# A nanobody interface with the UPF0235 protein HOE62_19090

## The starting pose

The starting design was a nanobody (VHH) modelled against the UPF0235 protein HOE62_19090 from an Alphaproteobacteria bacterium. Every structure and binding outcome described here was computed, not measured.

Target: MPTPTDTPFDLGPKGLSLQIKLTPNSRANRIDGIEVSEDGPVLKIRVTAVPEKGKANKALIKLLTKETGVAGSRFEVVSGTTSRKKRLNIADDDNALLSQLVEWSKTLSAKN

Starting design: EVQLVESGGGLVQAGGSLRLSCVASGISIEFYAMAWYRQPPGNERDWVATIMRRPTVYADSVKGRFTVSRDNAKNTLYLQMNSLEPEDTATYYCWDGNTAIWGQGTLVTVSS

Predicted complex (target, then binder):
């Protein structure tokens, strides 16, 4: 069942919540776009890192930092640490990130 | 220490133009998301625009009128504001996506 929002970002306890579908052990580090799943929109991401000892999670955060320009220390995997479906917290004490990340995510959809 | 210093604000008639500057020190602006926000008198801070490594994204209310750019040699972020309206009256703030710090702001007043 899709959510009423078209974005993988939502408000969370101390910032934003971000829904991810991660494909590790891939041939590229890339954000593939937004997929609508049963649990709502997710950001599809692939990384070359293997899914062991947190390596894929570290590569995920590094890629998100590179693509968004938001510091890696703001991202924390809060569920799905060993799962391909993950939820991240993005620290945002000033509530500064939602609008800009939502607009950024629309640029991924426009690639279709 | 990271510092952001905004300048270029002032009084301008409706339909006019202004260019705001944000000089950064302690970081290189080339590699991080840099954003402009504004706080109208008596209101909350609103997102205006963000320049990321690849996309530049704008709030709907300023699309086509405002342009963000950066000069990496001067470590300076710019906001070119054209076709100004009284509703654009606000204190404009620069924001750094790496450290999430704010500048002190520069006041823009658009008279009818």
């Amino acid at each position: 069942m899709p959510t009423p929002t078209d974005t993988p970002f939502d408000l969370g306890p101390k910032g934003l919540s971000l829904q991810i579908k991660l494909t590790p052990n891939s041939r590229a580090n890339r954000i593939d776009g937004i997929e609508v799943s049963e649990d709502g929109p997710v950001l599809k991401i692939r990384v070359t890192a293997v899914p062991e000892k947190g390596k894929a999670n570290k590569a995920l955060i590094k890629l998100l930092t590179k693509e968004t320009g938001v510091a890696g220390s703001r991202f924390e995997v809060v569920s799905g640490t060993t799962s391909r479906k993950k939820r991240l917290n993005i620290a945002d004490d000033d509530n500064a990130l939602l609008s800009q990340l939502v607009e950024w995510s629309k640029t991924l959809s426009a690639k279709n | 220490e990271v510092q952001l210093v905004e300048s270029g604000g002032g009084l301008v008639q409706a339909g006019g133009s202004l260019r705001l500057s944000c000089v950064a020190s302690g970081i290189s602006i080339e590699f991080y998301a840099m954003a402009w926000y504004r706080q109208p008198p008596g209101n909350e801070r609103d997102w205006v625009a963000t320049i990321m490594r690849r996309p530049t994204v704008y709030a709907d209310s300023v699309k086509g009128r405002f342009t963000v750019s950066r000069d990496n040699a001067k470590n300076t972020l710019y906001l070119q504001m054209n076709s100004l309206e009284p509703e654009d009256t606000a204190t404009y703030y620069c924001w750094d996506g790496n450290t999430a710090i704010w500048g002190q702001g520069t006041l823009v007043t658009v008279s009818s």

Numbering is sequential along each chain, and residues belong to the binder unless marked as the target's.

Two binder loops anchored a target loop through backbone hydrogen bonds, from CDR1 Ala33 to target Gly69 and from CDR3 Gly97 to target Ala71. Framework Tyr37 and Trp102, with CDR3 Trp95, covered the patch around target Asp94, Ala96 and Leu97. Framework Trp47 and CDR2 Thr50, Met52 and Val57 lay along the target helix bearing Gln100, Glu103 and Trp104. Target Glu103 formed a salt bridge with Lys63 but also lay near the like-charged Asp60.

## CDR2 and its neighbouring loops

The first candidate combined Tyr32Ser in CDR1 with Val57Phe and Tyr58His in CDR2, and predicted affinity decreased sharply. Val57 had rested against target Glu103, while the tyrosines had only grazed the target. No reliable pose emerged to show which substitution mattered, and the starting sequence remained the working design.

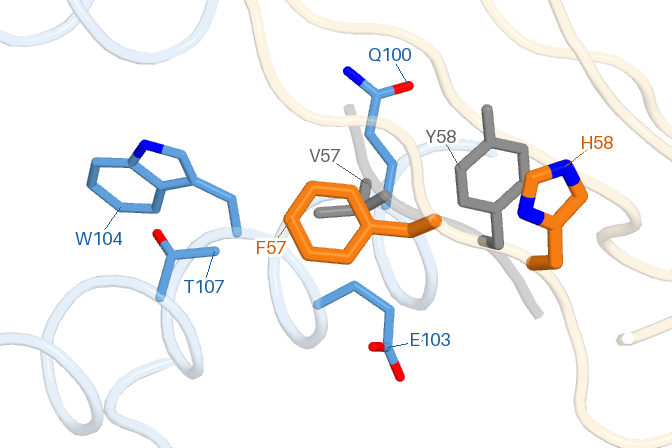
Val57Phe and Tyr58His near target Gln100, Glu103 and Trp104, with old side chains gray, new ones orange and target residues blue. Throughout, dashed lines are the polar contacts of just the one model drawn; the text follows the consensus of the predictions, so the two can differ.

Ile29Val in CDR1, with Arg53Pro and Arg54Ser in CDR2, gave a far better predicted binder. Arg53 had only brushed target Lys66, whereas Pro53 packed against target Lys66, Thr68 and Gly69. Position 54 stayed marginal, and position 29 made no steady contact. Elsewhere, Met52 gained packing with target Gln100, and Pro55 with target Trp104. A stiffer loop with less positive charge beside a target lysine may have fitted better, although no substitution was isolated. All three entered the working design.

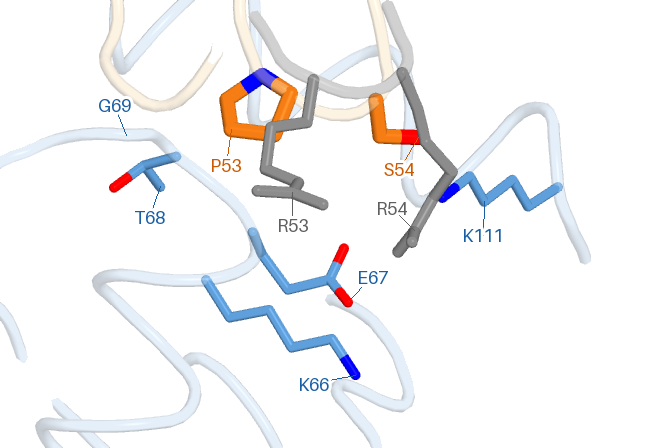
Arg53Pro and Arg54Ser beside target Lys66, Glu67, Thr68 and Gly69.

With Ala33Gly, Ser54Asp and Val57Ala, computed binding went down steeply. The pose was uncertain, but shortening Ala33 and Val57 could have cost packing against target Gly69 and Glu103, and Asp54 may have been repelled by target Glu67.

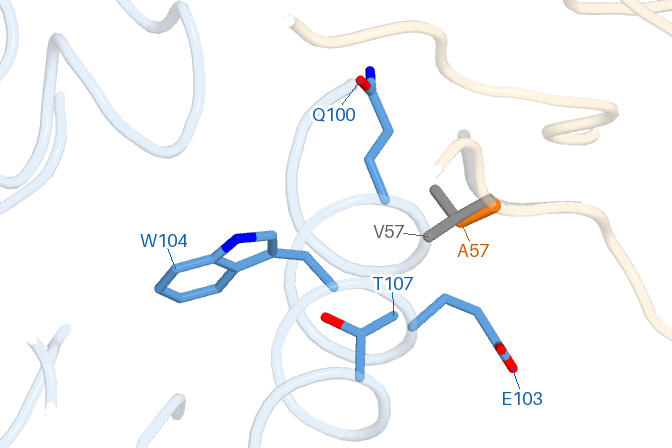
Val57Ala, laid onto the earlier pose, with target Gln100, Glu103 and Trp104.

Ser54Tyr alone made the nanobody much less likely to bind, by the model. Serine had grazed target Glu67, and the larger ring added only glancing contacts with target Trp104 and Lys111. The Thr99 backbone gained a hydrogen bond to target Arg74, but Trp95 lost its packing against target Gln100, suggesting that bulk here shifted the wider interface.

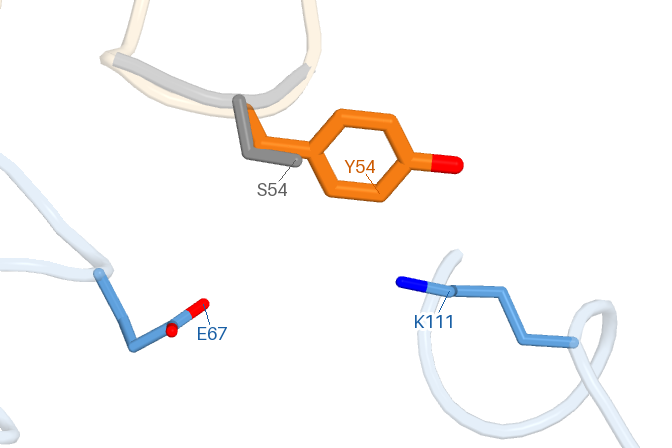
Ser54Tyr with target Glu67 and Lys111.

Pro53Tyr and Ser54Gly, joined by Thr99Ala in CDR3, produced a far poorer predicted binder. It could not be placed with confidence. Of the replaced residues, only Pro53 had packed closely on the target, so losing its compact ring was a plausible but unproven cause.

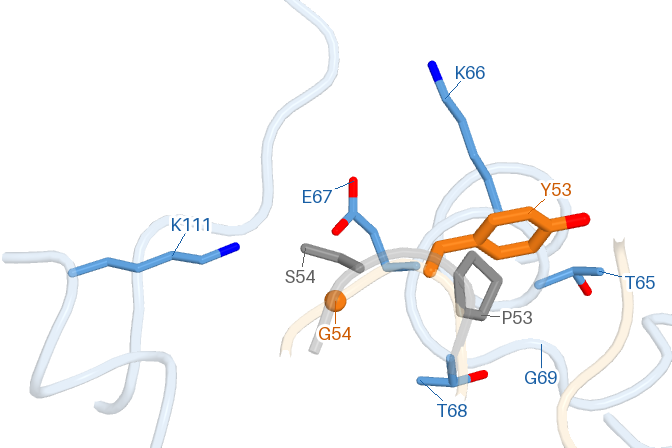
Pro53Tyr and Ser54Gly, laid onto the earlier pose, beside target Lys66 through Gly69.

Predicted affinity decreased greatly with Tyr58Arg. Tyr58 had made only light contact with target Glu103, and although arginine might have paired with that acid, no dependable pose resulted. The contacts did not explain the loss.

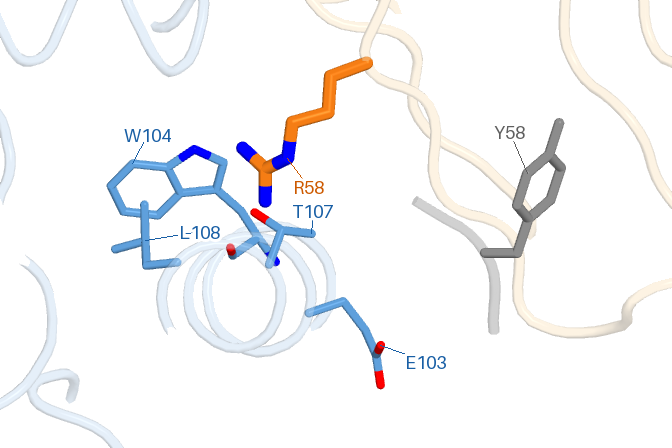
Tyr58Arg, laid onto the earlier pose, near target Glu103, Trp104 and Thr107.

Pairing Thr50Ile with Tyr58Arg sent computed binding far below that of the working design. Thr50 had packed against target Gln100 and hydrogen-bonded to it, a bond that an isoleucine side chain cannot make. The pose was unresolved, and because Tyr58Arg alone had been so damaging, the effect of Thr50Ile remained unknown.

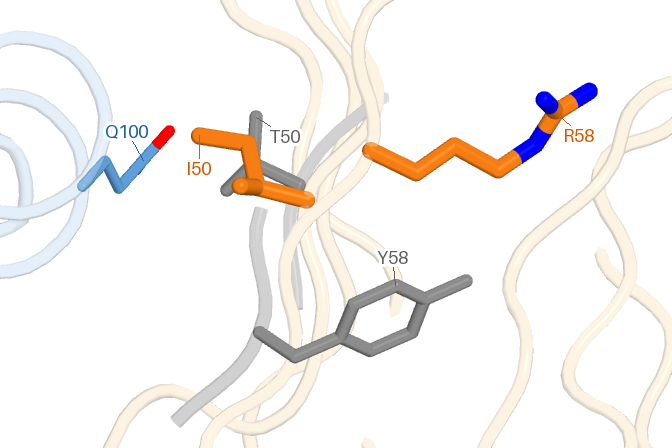
Thr50Ile and Tyr58Arg, laid onto the earlier pose, with target Gln100.

## CDR3 and the surface around the target loop

A candidate carrying Tyr32Arg, Pro55Phe and Asn98Tyr, one in each CDR, was much less likely to bind, by the model. In the working design, Tyr32 had packed against target Ala71 and Pro55 against target Trp104, while Asn98 had skimmed target Ala71 and Arg74. New charge or bulk may have disturbed these contacts, but there was no trustworthy pose to confirm it.

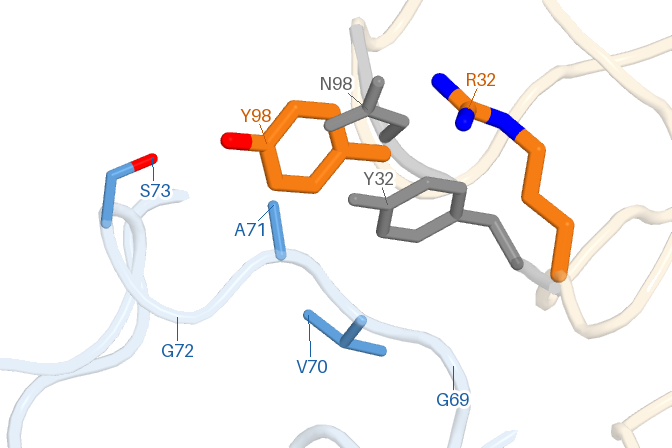
Asn98Tyr and Tyr32Arg, laid onto the earlier pose, along target Gly69 through Ser73.

Gly97Trp caused a large decrease in predicted affinity. Gly97 had approached target Ala71 closely enough to bond backbone to backbone. The candidate found no convincing placement, probably because that close approach left no room for an indole ring.

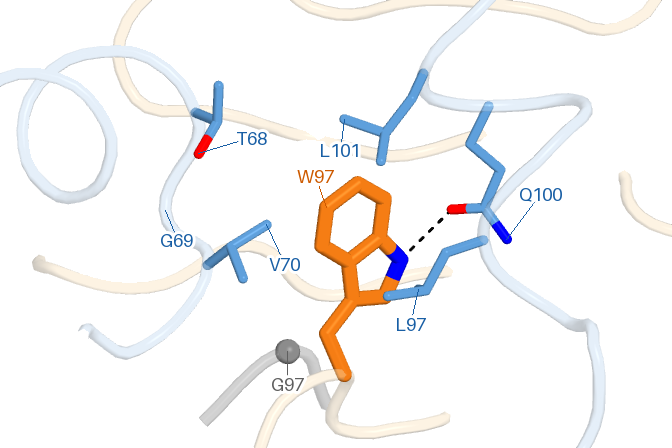
Gly97Trp among target Gly69, Val70, Leu97 and Gln100.

Back in CDR2, Pro53His yielded a much poorer predicted binder. Histidine kept the contact with target Lys66 but lost those with target Thr68 and Gly69, and a hydrogen bond between Tyr37 and target Gln100 disappeared. This single substitution suggested that proline's shape or rigidity helped seat the loop.

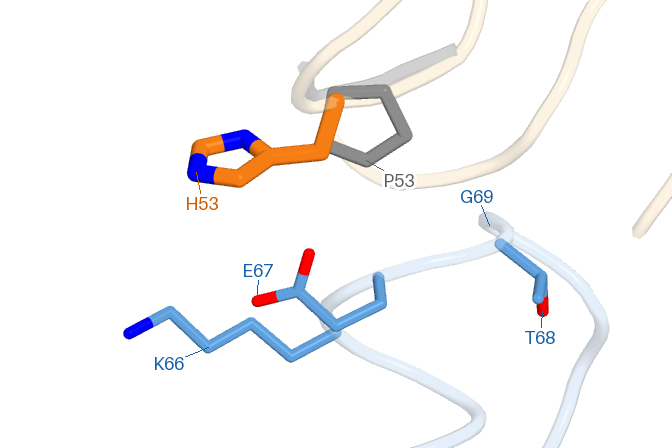
Pro53His beside target Lys66, Thr68 and Gly69.

When Phe31Trp in CDR1 accompanied Ala100Val in CDR3, computed binding went down markedly. Position 31 still only grazed target Gly69. Val100 packed against target Arg74, which alanine had merely brushed, but Pro55 lost its packing with target Trp104. A local gain may thus have come at the expense of the fit elsewhere.

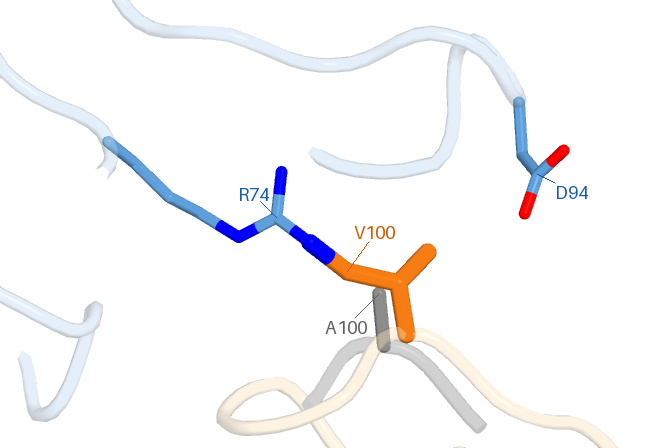
Ala100Val with target Arg74 and Asp94.

Trp95Arg left the nanobody far less likely to bind, by the model. Tryptophan had spanned target Ala96, Leu97 and Gln100, whereas arginine kept only the first and brought a positive charge near target Arg74. Pro55 gained contact with target Thr107, but Tyr37 lost its bond to target Gln100 and Pro53 its packing with target Thr68. Both repulsion and reduced hydrophobic cover probably contributed.

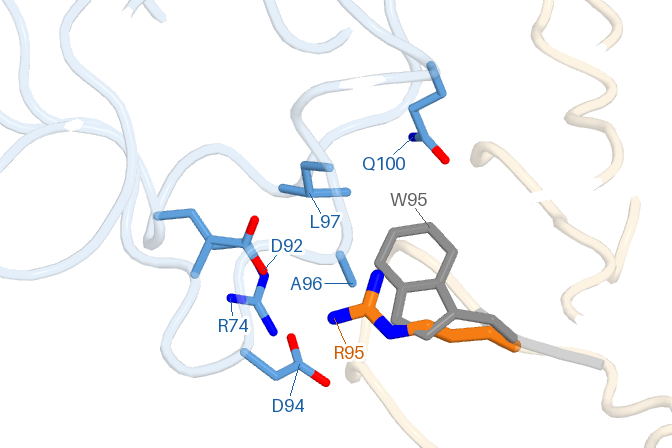
Trp95Arg among target Arg74, Ala96, Leu97 and Gln100.

## Contacts along the target's helices and loop

Pro55Val increased predicted affinity and was carried into the working design. Proline had packed against target Trp104, while valine settled against target Thr107. Neighbouring Ser54 now packed on target Glu67 and hydrogen-bonded to its backbone through both main chain and side chain. Releasing proline's constraint may have let CDR2 adopt this closer fit.

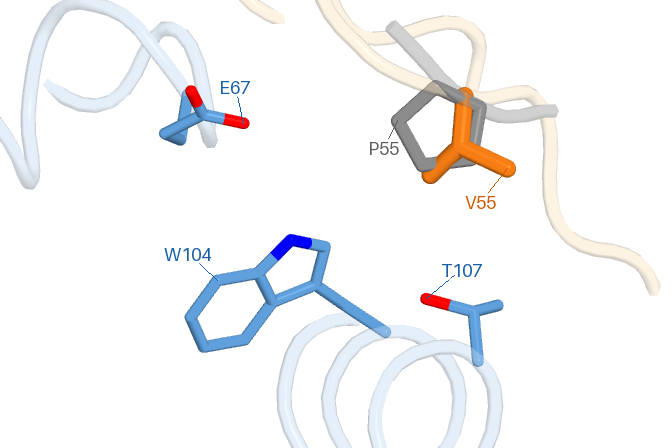
Pro55Val with target Glu67, Trp104 and Thr107.

Computed binding went up with Tyr32Phe and Thr99Ile, and both joined the working design. Tyr32 had by then only skimmed target Gly69, whereas Phe32 packed against target Gly69 and Ala71. Ile99 gave up a backbone hydrogen bond to target Arg74, retaining only slight contact. A ring without a hydroxyl plausibly suited the small nonpolar target residues, but neither substitution was tested alone.

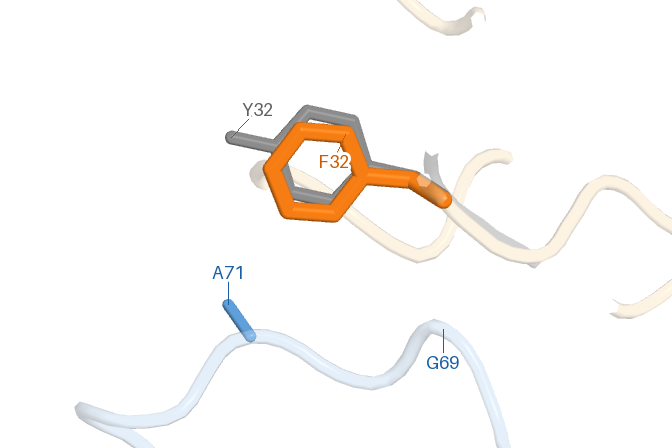
Tyr32Phe beside target Gly69 and Ala71.

The Val57Lys candidate was a far poorer predicted binder. Valine had packed against target Glu103, and lysine gave no credible pose despite its complementary charge. The site may have depended on the fit of a short, branched side chain, consistent with the earlier combinations containing phenylalanine or alanine there.

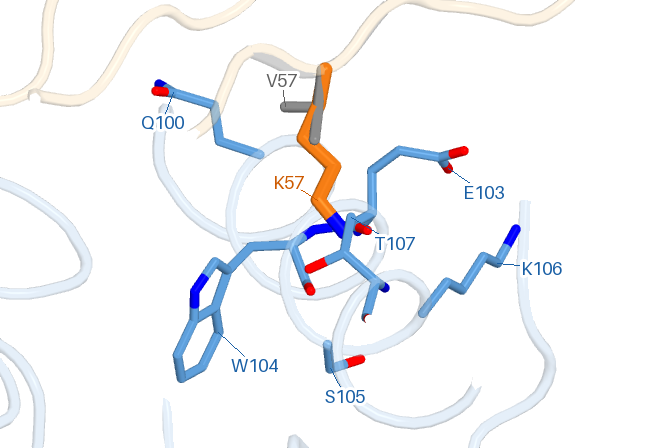
Val57Lys, laid onto the earlier pose, near target Glu103, Trp104 and Lys106.

Together, Ala33Ser and Gly97Ser decreased predicted affinity. Ser33 preserved alanine's contacts with target Gly69, but Ser97 exchanged the backbone bond with target Ala71 for bonds to target Gly69 and Arg74. Trp95 gained a bond to target Asp94 and Val57 reached target Gln100, while Tyr37 and Trp95 lost contacts with that glutamine and Trp102 lost its packing on target Ala96. The new contacts apparently did not make up for the old.

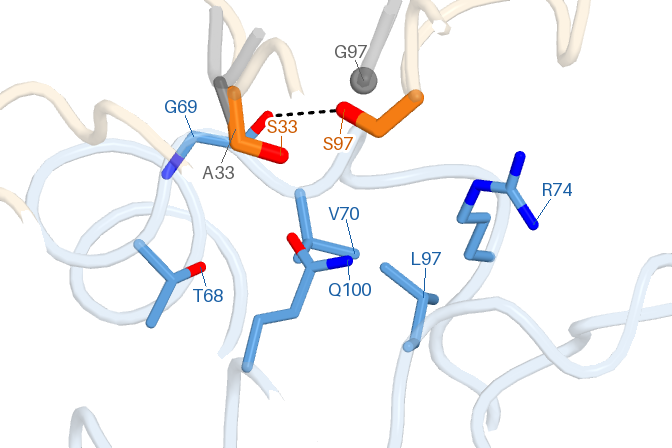
Ala33Ser and Gly97Ser near target Gly69, Arg74 and Gln100.

With Phe32Leu and Ala33Leu, the model rated binding much less likely. Leu32 lost the ring's packing, only grazing target Gly69, while Leu33 kept its backbone bond and reached target Leu97. CDR3 gained bonds to target Arg74 and Asp94, but Gly97 lost its bond to target Ala71, and Tyr37 and Met52 lost packing with target Ala96 and Gln100, respectively. Reshaping CDR1 seemed to have displaced the neighbouring anchors.

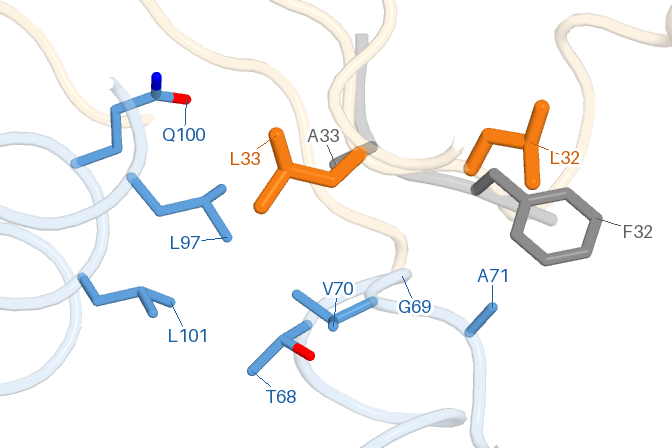
Ala33Leu and Phe32Leu near target Gly69, Ala71 and Leu97.

Ser54Thr left predicted affinity essentially unchanged, and the working design kept serine. Threonine lost the backbone-to-backbone bond with target Glu67 but retained the packing and the side-chain bond to its backbone, suggesting that either small hydroxyl residue could serve.

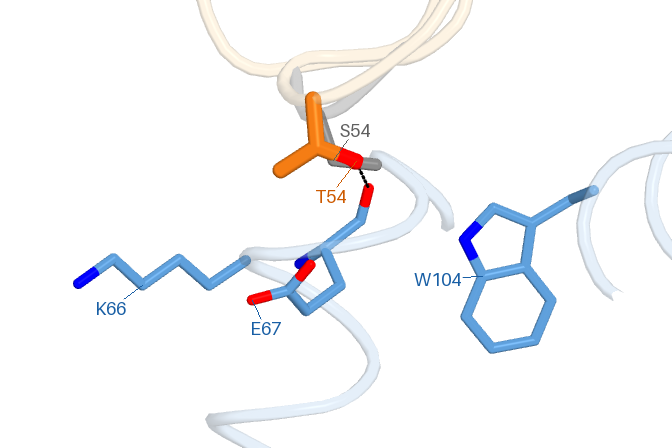
Ser54Thr with target Lys66, Glu67 and Trp104.

## The interface as a whole

The best design carried Ile29Val, Tyr32Phe, Arg53Pro, Arg54Ser, Pro55Val and Thr99Ile. It was a far better predicted binder than the starting design, with a confidently modelled interface.

Final design: EVQLVESGGGLVQAGGSLRLSCVASGISVEFFAMAWYRQPPGNERDWVATIMPSVTVYADSVKGRFTVSRDNAKNTLYLQMNSLEPEDTATYYCWDGNIAIWGQGTLVTVSS

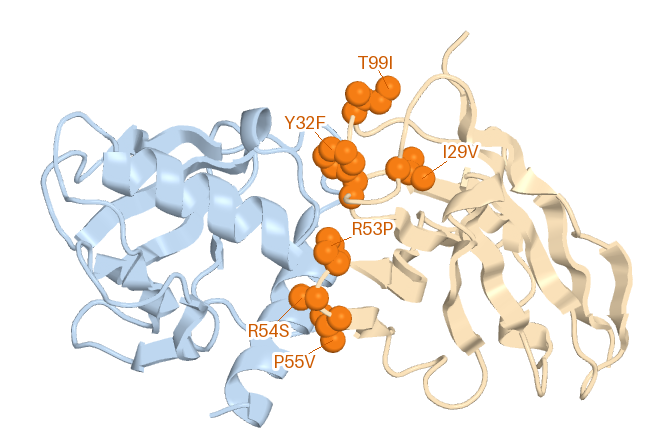
The whole final complex, with the target pale blue, the binder pale orange and side chains that differ from the start as orange spheres.

The predictions favored a close fit to the target segment from Lys66 to Ala71. That meant small residues at the backbone anchors Ala33 and Gly97, an aromatic ring at 32, proline at 53, and serine or threonine at 54. Against the target helix they favored compact valines at 55 and 57, with Trp95 as a broad hydrophobic contact and Tyr58 retained for reasons the contacts left unclear. Tyr37, Trp47, Thr50, Met52, Lys63 and Trp102 also carried the modelled interface, although none was varied alone.

The predictions disfavored bulky rings at 54 and 97, and positive side chains at 57, 58 and 95, even with a target acid nearby. Extra contacts with target Arg74 brought no net predicted benefit when established ones were lost. The favored binder added snug packing while keeping both backbone anchors and its contacts around target Gln100.